Shaping a nanobody against a GreA/GreB C-terminal domain

The target is a transcription elongation factor GreA/GreB C-terminal domain-containing protein from candidate phyla bacteria, possibly just one domain of it: MNQKVQTKNNSNSTIKIGIPFTCKNSLGKNYTFTIVPEKDSDIYHNKISAYSALGKAILDKSIGEKTKVEAPGGKYEVKILKILNRYG

The starting binder is a nanobody (VHH), numbered sequentially along its chain, as is the target, rather than by an antibody scheme: QVQLVESGGGLVQPGGSLRLSCVASGFTFGSVYMNWFRQAPGKEREFVAGVLLGAGFEYYADSVKGRFTVSRDDAKNTVYLQMNSLKPEDTGVYYCKRTTESGGFELWGQGTQVTVSS

Here is the predicted structure of the unmutated complex.
């Protein structure tokens, strides 16, 4: 009998507003972002809006999870690699 | 006022390379997606590749992955599509498209013809 209850990684390893994370695209290239409120968006400093296609797809996701980004030009995958707990 | 202009298309042999440019004017590069699409004769316009400007996050259709590369020069408000190992199936009119980070306010260029033929 397998229980489906799983302990999350320490520190609640899900992507939250304000918490930096790393991810990779379908070619394996790595990126670091922080999801922020739209008014604080600053892509040049890796701060992406929670309202953006990428931000919506990643918010509340866990390490190792792949998610599809439904961007206006098409759909693509991104995989979450690390969550950088700066307040944890 | 606000526009996108593609250039760099042409006639090329199979296996050859081309670099397309998309020059933006009338707006500042920022929190936008810049995407390349193409349309072959008799077919629907299809996604090719794109980039989230500023962050440099690139993404590609499976059909071009490993052969095409998106890049940008923010100082020139320009996005590039480097196309290598071209095949006849890559023939079509290539368009660049801008949308905001939230997906709205689409802007299309007029397109540049790429023909891959022996």
């Amino acid at each position: 009998m397998n229980q489906k209850v799983q302990t999350k990684n320490n520190s609640n390893s899900t992507i939250k507003i304000g918490i930096p994370f790393t991810c990779k695209n379908s070619l394996g290239k790595n990126y670091t972002f922080t999801i922020v409120p739209e008014k604080d968006s600053d892509i040049y400093h890796n701060k992406i809006s929670a309202y953006s296609a990428l931000g919506k797809a990643i918010l509340d996701k866990s390490i190792g999870e792949k998610t599809k980004v439904e961007a206006p030009g098409g759909k693509y995958e991104v995989k979450i690699l690390k969550i950088l707990n700066r307040y944890g | 006022q606000v526009q996108l202009v593609e250039s760099g298309g042409g006639l090329v042999q199979p296996g050859g390379s081309l670099r397309l440019s998309c020059v933006a004017s009338g707006f500042t590069f920022g929190s936008v997606y810049m995407n390349w699409f193409r349309q072959a004769p008799g077919k629907e316009r299809e996604f090719v590749a794109g980039v989230l400007l500023g962050a440099g996050f690139e993404y590609y259709a499976d059909s071009v992955k490993g052969r095409f590369t998106v890049s940008r020069d923010d100082a020139k408000n320009t996005v590039y599509l480097q196309m290598n190992s071209l095949k006849p199936e890559d023939t079509g009119v290539y368009y660049c498209k801008r949308t905001t980070e939230s997906g709205g306010f689409e802007l299309w260029g007029q397109g540049t013809q790429v023909t891959v033929s022996s």

The site spans target strands carrying Asn25, Lys29, Tyr31, Phe33, Tyr76 and Val78, with loops around Leu27, Ile43 and Pro72. At the outset, the nanobody's CDR2 lies along the strands, while its CDR1 and CDR3 reach target Ile43. Every structure and binding outcome here is a computer prediction, based on how a model rates the interface, and none is measured. Each mutant is made from and compared with the baseline, the best design so far. All mutations are in the binder.

1. What happens when p.Phe57Thr in CDR2 is paired with p.Glu101Asp in CDR3? Predicted affinity decreases, and the baseline stays. Binder Phe57 lies against target Asn25, Tyr31, Phe33, Tyr76 and Val78, while Glu101 hydrogen-bonds to target Ser41 and the Ser49 backbone. The mutant has no reliable placement on the target. Both replacements are smaller and may fall short of their partners, but their effects cannot be separated.

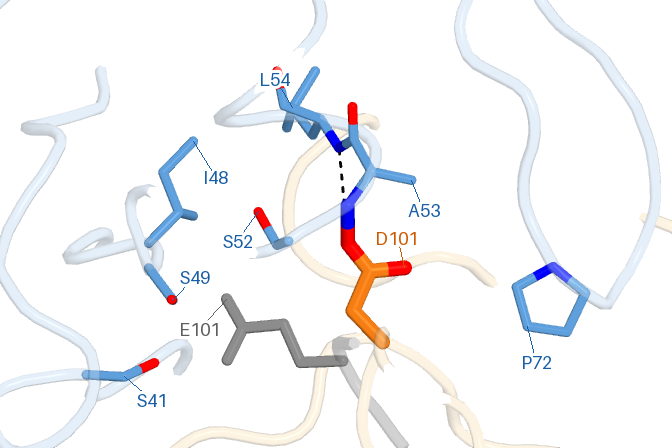
Binder p.Glu101Asp near target Ser41, Ser49 and Ser52, with the old side chain gray, the new one orange and target residues blue. In every panel, a dashed line is a polar contact in that particular model; only those that persist from model to model count as bonds in the text.

2. How does CDR2 take p.Gly54Met with p.Tyr59Thr? Predicted affinity holds about level, so neither is kept. In the baseline, Gly54 grazes target Ile43 and Tyr44, and Tyr59 rests against target Tyr76. The mutant adds bulk at one spot and removes a ring at the other, but its docking is too uncertain to explain the tie.

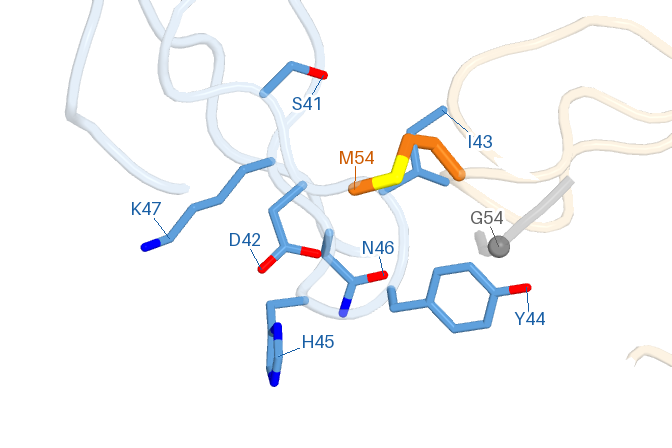
Binder p.Gly54Met, laid onto the baseline's pose, near target Ile43 and Tyr44.

3. What about the CDR2 neighbors p.Leu53Phe and p.Gly54Leu? The pair is predicted to diminish binding and is dropped. Binder Leu53 has no stable partner on the target, and Gly54 only skims its Ile43 loop. Enlarging both might disturb the CDR2 turn, though no dependable pose shows this.

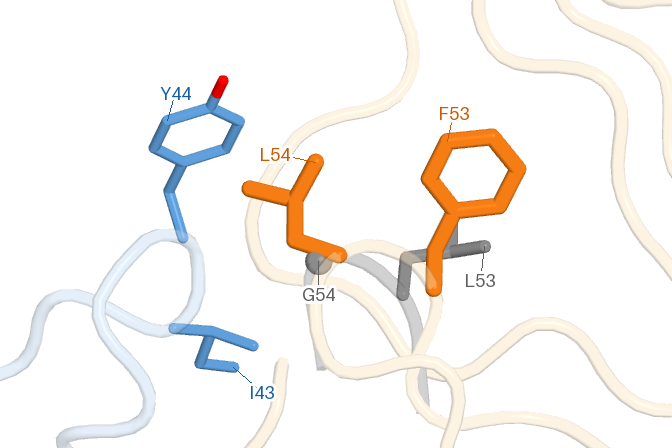
Binder p.Leu53Phe and p.Gly54Leu beside target Ile43 and Tyr44.

4. What follows from p.Gly30Asn in CDR1 plus p.Phe57Lys in CDR2? Predicted affinity decreases, leaving the baseline in place. Binder Gly30 only brushes target Tyr44, whereas Phe57 covers a largely hydrophobic patch. The mutant's position is unresolved, but a charged lysine plausibly suits that patch poorly. The asparagine may contribute too.

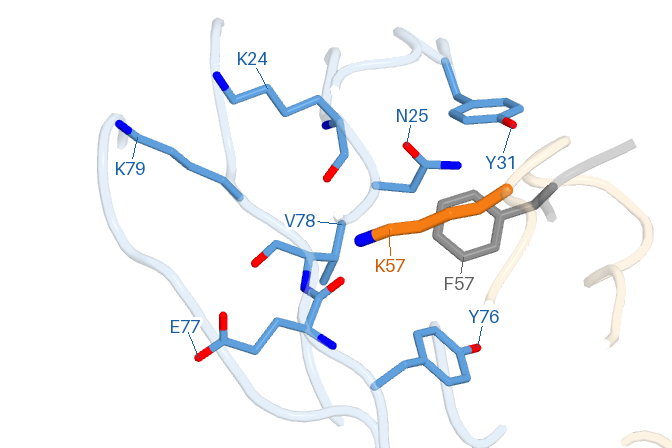
Binder p.Phe57Lys, laid onto the baseline's pose, near target Asn25, Tyr31, Tyr76 and Val78.

5. What does p.Gly54Trp do alone? It is predicted to diminish binding and is set aside. The largest side chain replaces the smallest beside target Ile43 and Tyr44, and the model finds no convincing complex. Tryptophan could in principle pair with those residues, so the result suggests a shortage of room or a need for glycine's flexibility.

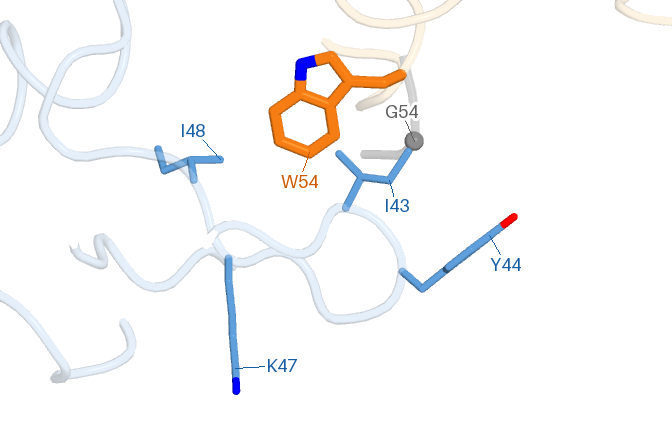
Binder p.Gly54Trp near target Ile43, Tyr44 and Lys47.

6. How do p.Leu53Gln in CDR2 and p.Glu101Thr in CDR3 fare? Together they lower predicted affinity, and neither is retained. Binder Leu53 has no lasting target contact to lose, while threonine lacks the reach that takes Glu101 to target Ser41 and Ile43. With two changes and no trustworthy pose, the cause remains open.

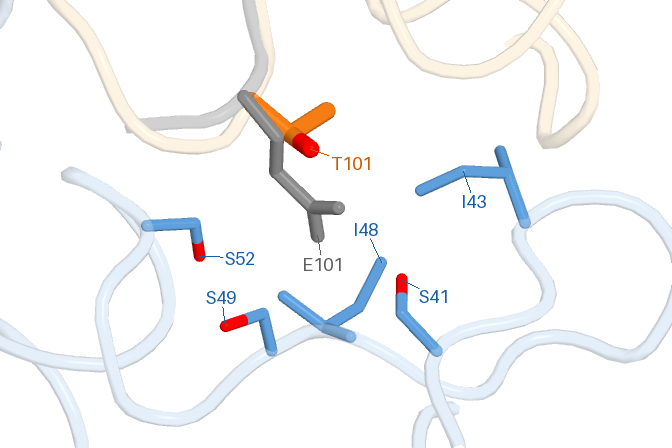
Binder p.Glu101Thr near target Ser41, Ile43, Ser49 and Ser52.

7. What comes of two alanines, p.Gly56Ala in CDR2 and p.Ser102Ala in CDR3? Predicted affinity decreases, and the baseline stands. Binder Gly56 just reaches target Tyr31, and Ser102 has no regular partner. Adding a methyl and removing a hydroxyl could alter loop shape, but the mutant docks uncertainly and the contacts offer no explanation.

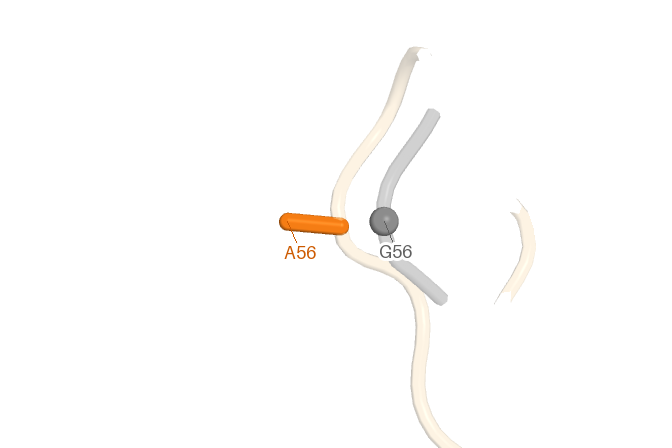
Binder p.Gly56Ala, with no target residue close enough to be drawn.

8. And p.Gly56Asn by itself? Predicted binding is essentially unchanged, so glycine stays. Where Gly56 grazed target Tyr31, Asn56 hydrogen-bonds to it through its own backbone, which requires no particular side chain. Binder Ala55 gains contact with target Ile43 as Glu101 loses it, so the adjustments may simply cancel.

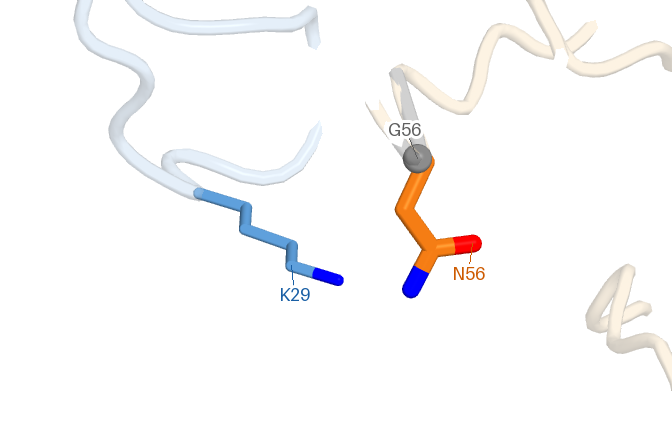
Binder p.Gly56Asn near target Lys29.

9. What if CDR3 carries p.Glu101Asp with p.Phe105Tyr? Predicted affinity stays much the same, and the pair is not adopted. The shorter Asp101 gives up glutamate's hydrogen bonds and only skims target Ser41, Ser52 and Ala53. Neither ring at binder position 105 engages the target steadily. Those hydrogen bonds therefore seem dispensable, which points suspicion in mutant 1 toward the loss of Phe57.

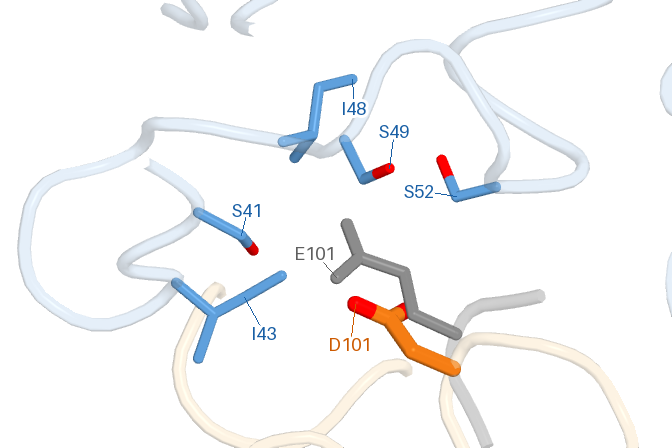
Binder p.Glu101Asp near target Ser41, Ile43 and Ser52.

10. Where do p.Asn35Asp in CDR1 and p.Tyr59Ile in CDR2 lead? They are predicted to diminish binding and are discarded. Binder Asn35 has no consistent target contact at this stage, while Tyr59 meets target Tyr76. Either the added charge or the missing ring could be responsible, and the mutant's placement is too doubtful to tell.

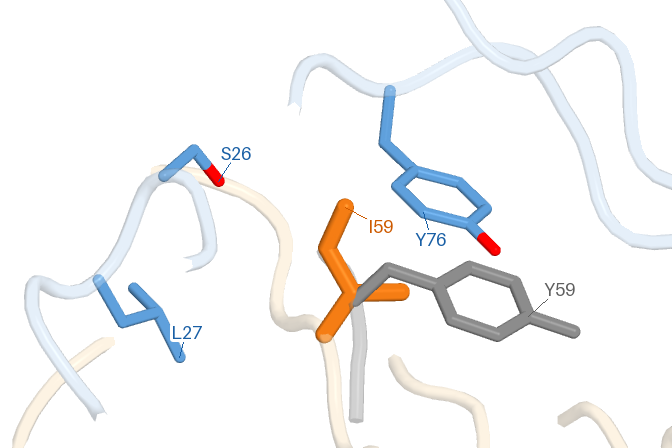
Binder p.Tyr59Ile near target Ser26, Leu27 and Tyr76.

11. What does p.Gly54Leu do with Leu53 left alone? Predicted affinity decreases, so the baseline is unchanged. Glycine's light touch on target Ile43 and Tyr44 gives way to an ill-defined complex. This leucine is thus enough to produce a loss like that of mutant 3, perhaps by restricting the turn.

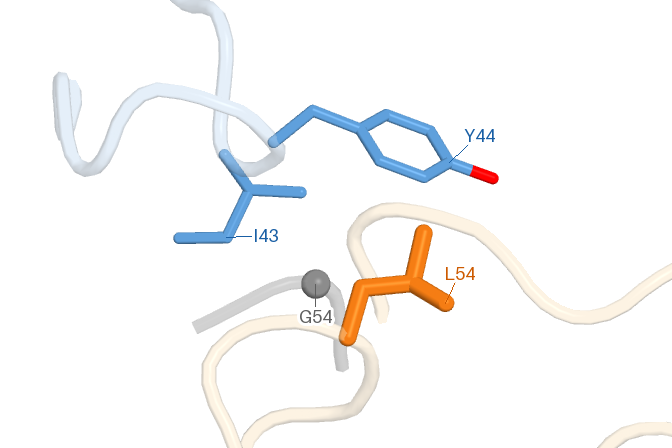
Binder p.Gly54Leu beside target Ile43 and Tyr44.

12. What is the effect of p.Phe57Tyr in CDR2 with p.Thr99Ile in CDR3? Predicted affinity increases sharply, and this mutant becomes the baseline. Tyr57 keeps phenylalanine's contacts and adds a hydrogen bond to the backbone of target Glu77, as its hydroxyl allows. Ile99 sets a nonpolar side chain against target Pro72, which threonine only brushed. Binder Tyr33 also gains target Ala71 and Pro72, and Ala55 gains target Ile43, while Glu101 loses Ile43 and its earlier hydrogen bonds. Both mutations make chemical sense, and neither can claim the gain alone.

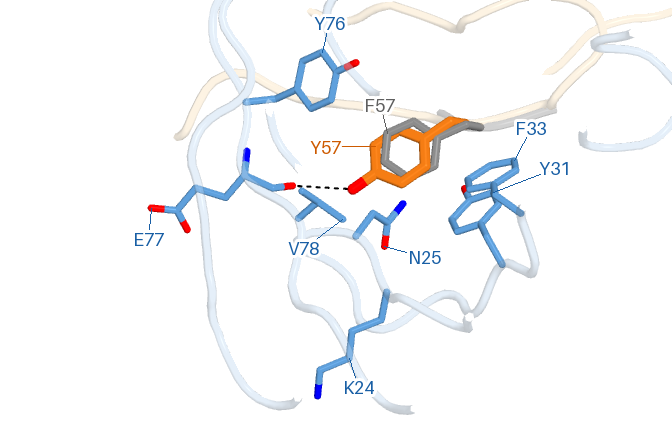
Binder p.Phe57Tyr among target Asn25, Tyr31, Phe33, Tyr76, Glu77 and Val78.

13. How about p.Phe29Ser in CDR1 with p.Tyr59Phe in CDR2? The pair is predicted to boost binding, and both are carried forward. Binder position 29 has no steady target contact before or after, and Phe59 meets target Tyr76 as tyrosine did. The differences lie elsewhere: binder Tyr33 now touches and hydrogen-bonds to target Tyr76, and Asn35 bonds to the target Gly73 backbone. Binder Tyr33, Phe37 and Lys65 let go of target Pro72, Gly73 and Ser26, respectively. A subtle reseating of CDR1 may explain the gain, though either mutation could cause it.

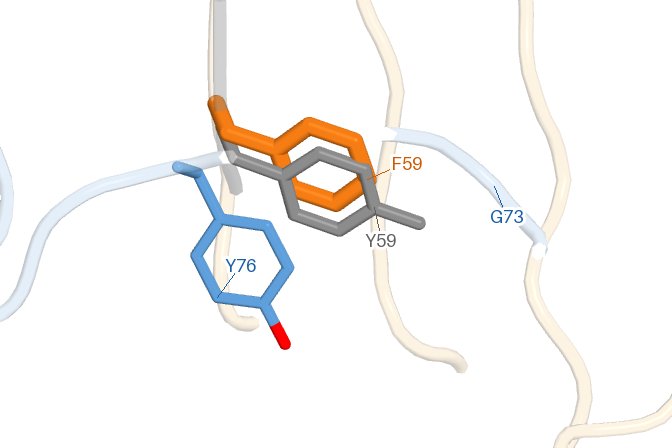
Binder p.Tyr59Phe beside target Gly73 and Tyr76.

14. What do p.Glu101Phe and p.Ser102Asn bring to CDR3? Predicted affinity hardly moves, and the baseline stays. By now Glu101 touches target Ser52 and bonds to the Ala53 backbone. Phe101 trades that bond for contact with target Ile43, Ile48 and Leu54, while still meeting Ser52. Asn102, like the serine, only grazes the target around Pro72. Binder Ser31 gains target Ile43 as Ala55 loses it. A longer list of contacts need not mean tighter predicted binding.

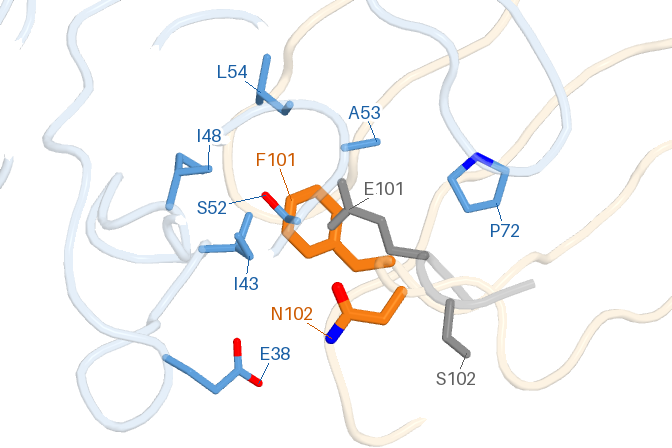
Binder p.Glu101Phe and p.Ser102Asn near target Ile43, Ile48, Ser52, Leu54 and Pro72.

15. What happens with p.Tyr33Glu in CDR1 and p.Phe59Tyr in CDR2? Predicted affinity decreases steeply, and both are rejected. Binder Tyr33 lay against target Ala71 and Tyr76 and hydrogen-bonded to the latter, whereas Glu33 holds nothing steadily. Tyr59 still meets target Tyr76. The nanobody shifts, bringing its Val32 to target Ile43 and its Leu52 to target Phe33, but breaking the bonds from Asn35 and Tyr57 to the backbones of target Gly73 and Lys24. Swapping a well-seated ring for a charge is the likelier cause, although the restored hydroxyl may share the blame.

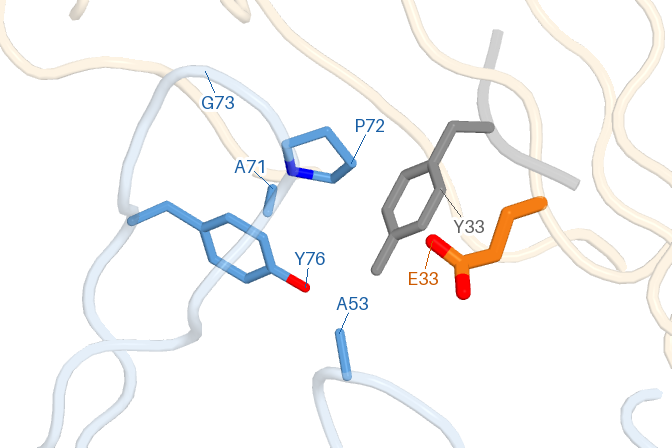
Binder p.Tyr33Glu near target Ala71, Pro72, Gly73 and Tyr76.

16. How does this baseline respond to p.Gly54Asn? The mutation is predicted to diminish binding greatly and is not kept. Gly54 still only brushes target Ile43 and Tyr44, yet with asparagine the model cannot place the nanobody securely. Since even a modest polar side chain is costly, the turn may depend on a backbone shape that glycine adopts most easily.

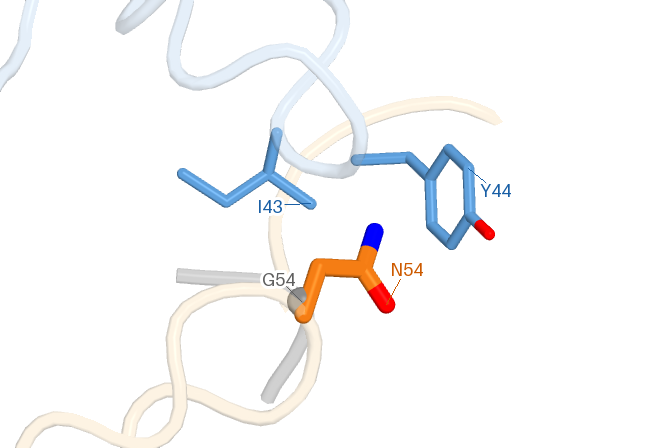
Binder p.Gly54Asn beside target Ile43 and Tyr44.

17. And p.Gly54Leu on this same baseline? Predicted affinity decreases markedly, so Gly54 remains. This time the pose is interpretable: Leu54 nestles against target Ile43 and Tyr44, and binder Lys65 regains target Ser26. These added contacts do not explain the loss. Strain in the turn is a possibility, though the tie with methionine, seen only alongside p.Tyr59Thr and without a secure pose, keeps that reading tentative.

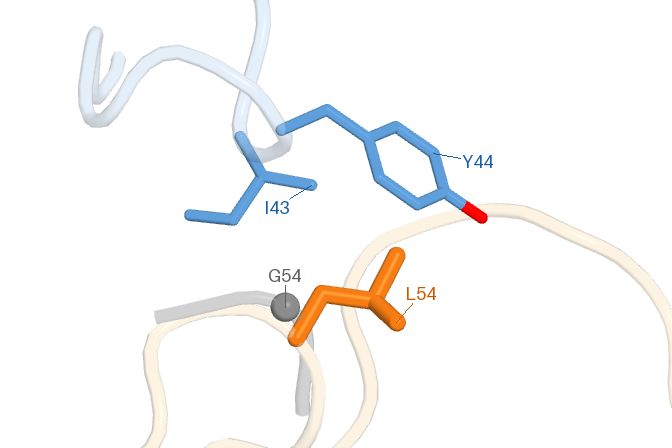
Binder p.Gly54Leu next to target Ile43 and Tyr44.

18. What does p.Val32Tyr do in CDR1? Predicted affinity increases, making this mutant the baseline. Neither valine nor tyrosine here has a steady target contact. However, binder Ser31 gains target Ile43, and Phe59 gains target Gly73. The benefit belongs to this one mutation and appears indirect, perhaps because the larger ring helps set the loops in position.

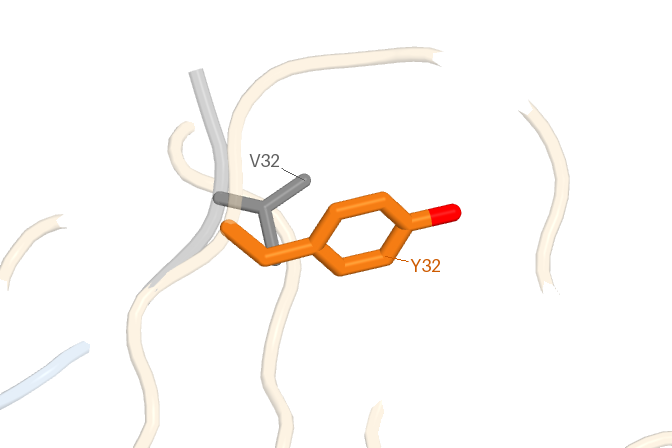
Binder p.Val32Tyr, with no target residue near enough to be drawn.

19. What results from p.Tyr57Leu with p.Phe59Tyr in CDR2? They are predicted to diminish binding severely, and the baseline holds. Leu57 still reaches target Tyr31, Tyr76 and Val78 and adds Leu54, but it loses Asn25, Phe33 and tyrosine's hydrogen bonds to the Lys24 and Glu77 backbones. Tyr59 keeps target Tyr76 but loses Gly73, as do binder Tyr33 and Asn35, although Tyr33 regains Pro72. Hydrophobicity alone seems insufficient at position 57, with the caveat that position 59 changes too.

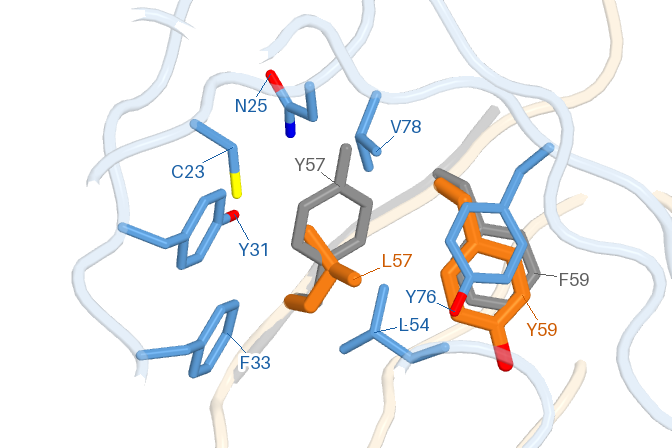
Binder p.Tyr57Leu and p.Phe59Tyr near target Asn25, Tyr31, Phe33, Leu54, Tyr76 and Val78.

The best design overall is mutant 18, which carries p.Phe29Ser, p.Val32Tyr, p.Phe57Tyr, p.Tyr59Phe and p.Thr99Ile. Its interface is modelled with confidence, and its predicted affinity is far above that of the start.

Its sequence is: QVQLVESGGGLVQPGGSLRLSCVASGFTSGSYYMNWFRQAPGKEREFVAGVLLGAGYEFYADSVKGRFTVSRDDAKNTVYLQMNSLKPEDTGVYYCKRITESGGFELWGQGTQVTVSS

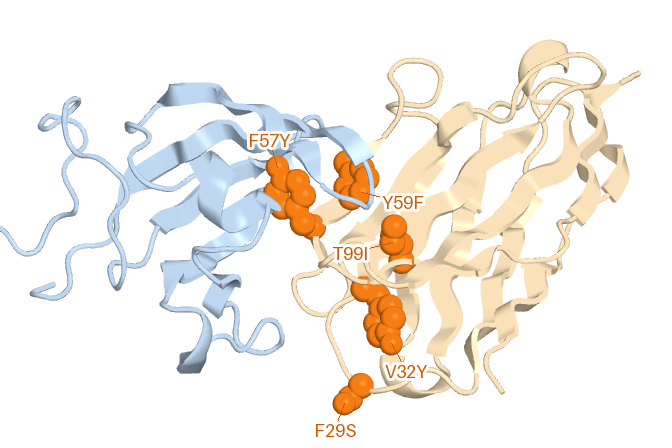
The whole final complex, with the target pale blue, the binder pale orange and side chains that differ from the start as orange spheres.

What, then, does this target want from a binder? The predictions favor a tyrosine at binder position 57, covering the patch of target Tyr31, Phe33, Tyr76 and Val78 while hydrogen-bonding to the Lys24 and Glu77 backbones. Next to it, the backbones of binder Gly56 and Glu58 bond to the target strand around Tyr31, and Glu58 forms a salt bridge with target Lys29, though that glutamate is never varied.

Around target Pro72, Gly73 and Tyr76, the predictions favor rings at binder positions 33 and 59, a neutral hydrogen-bonding Asn35 and a nonpolar Ile99. These preferences all come from paired mutations, as does the one at 57. At the margins, binder Ser31, Leu52 and Ala55 meet target Ile43, and Tyr60 and Lys65 meet target Leu27. Tyr32 improves predicted binding without steadily touching the target, and Ser29 arrives as part of a favorable pair.

The predictions argue against replacing binder Gly54, losing the ring at 57, or placing an acid at 33 or 35. Position 101 appears more forgiving, and extra hydrophobic contact there brings no clear predicted gain.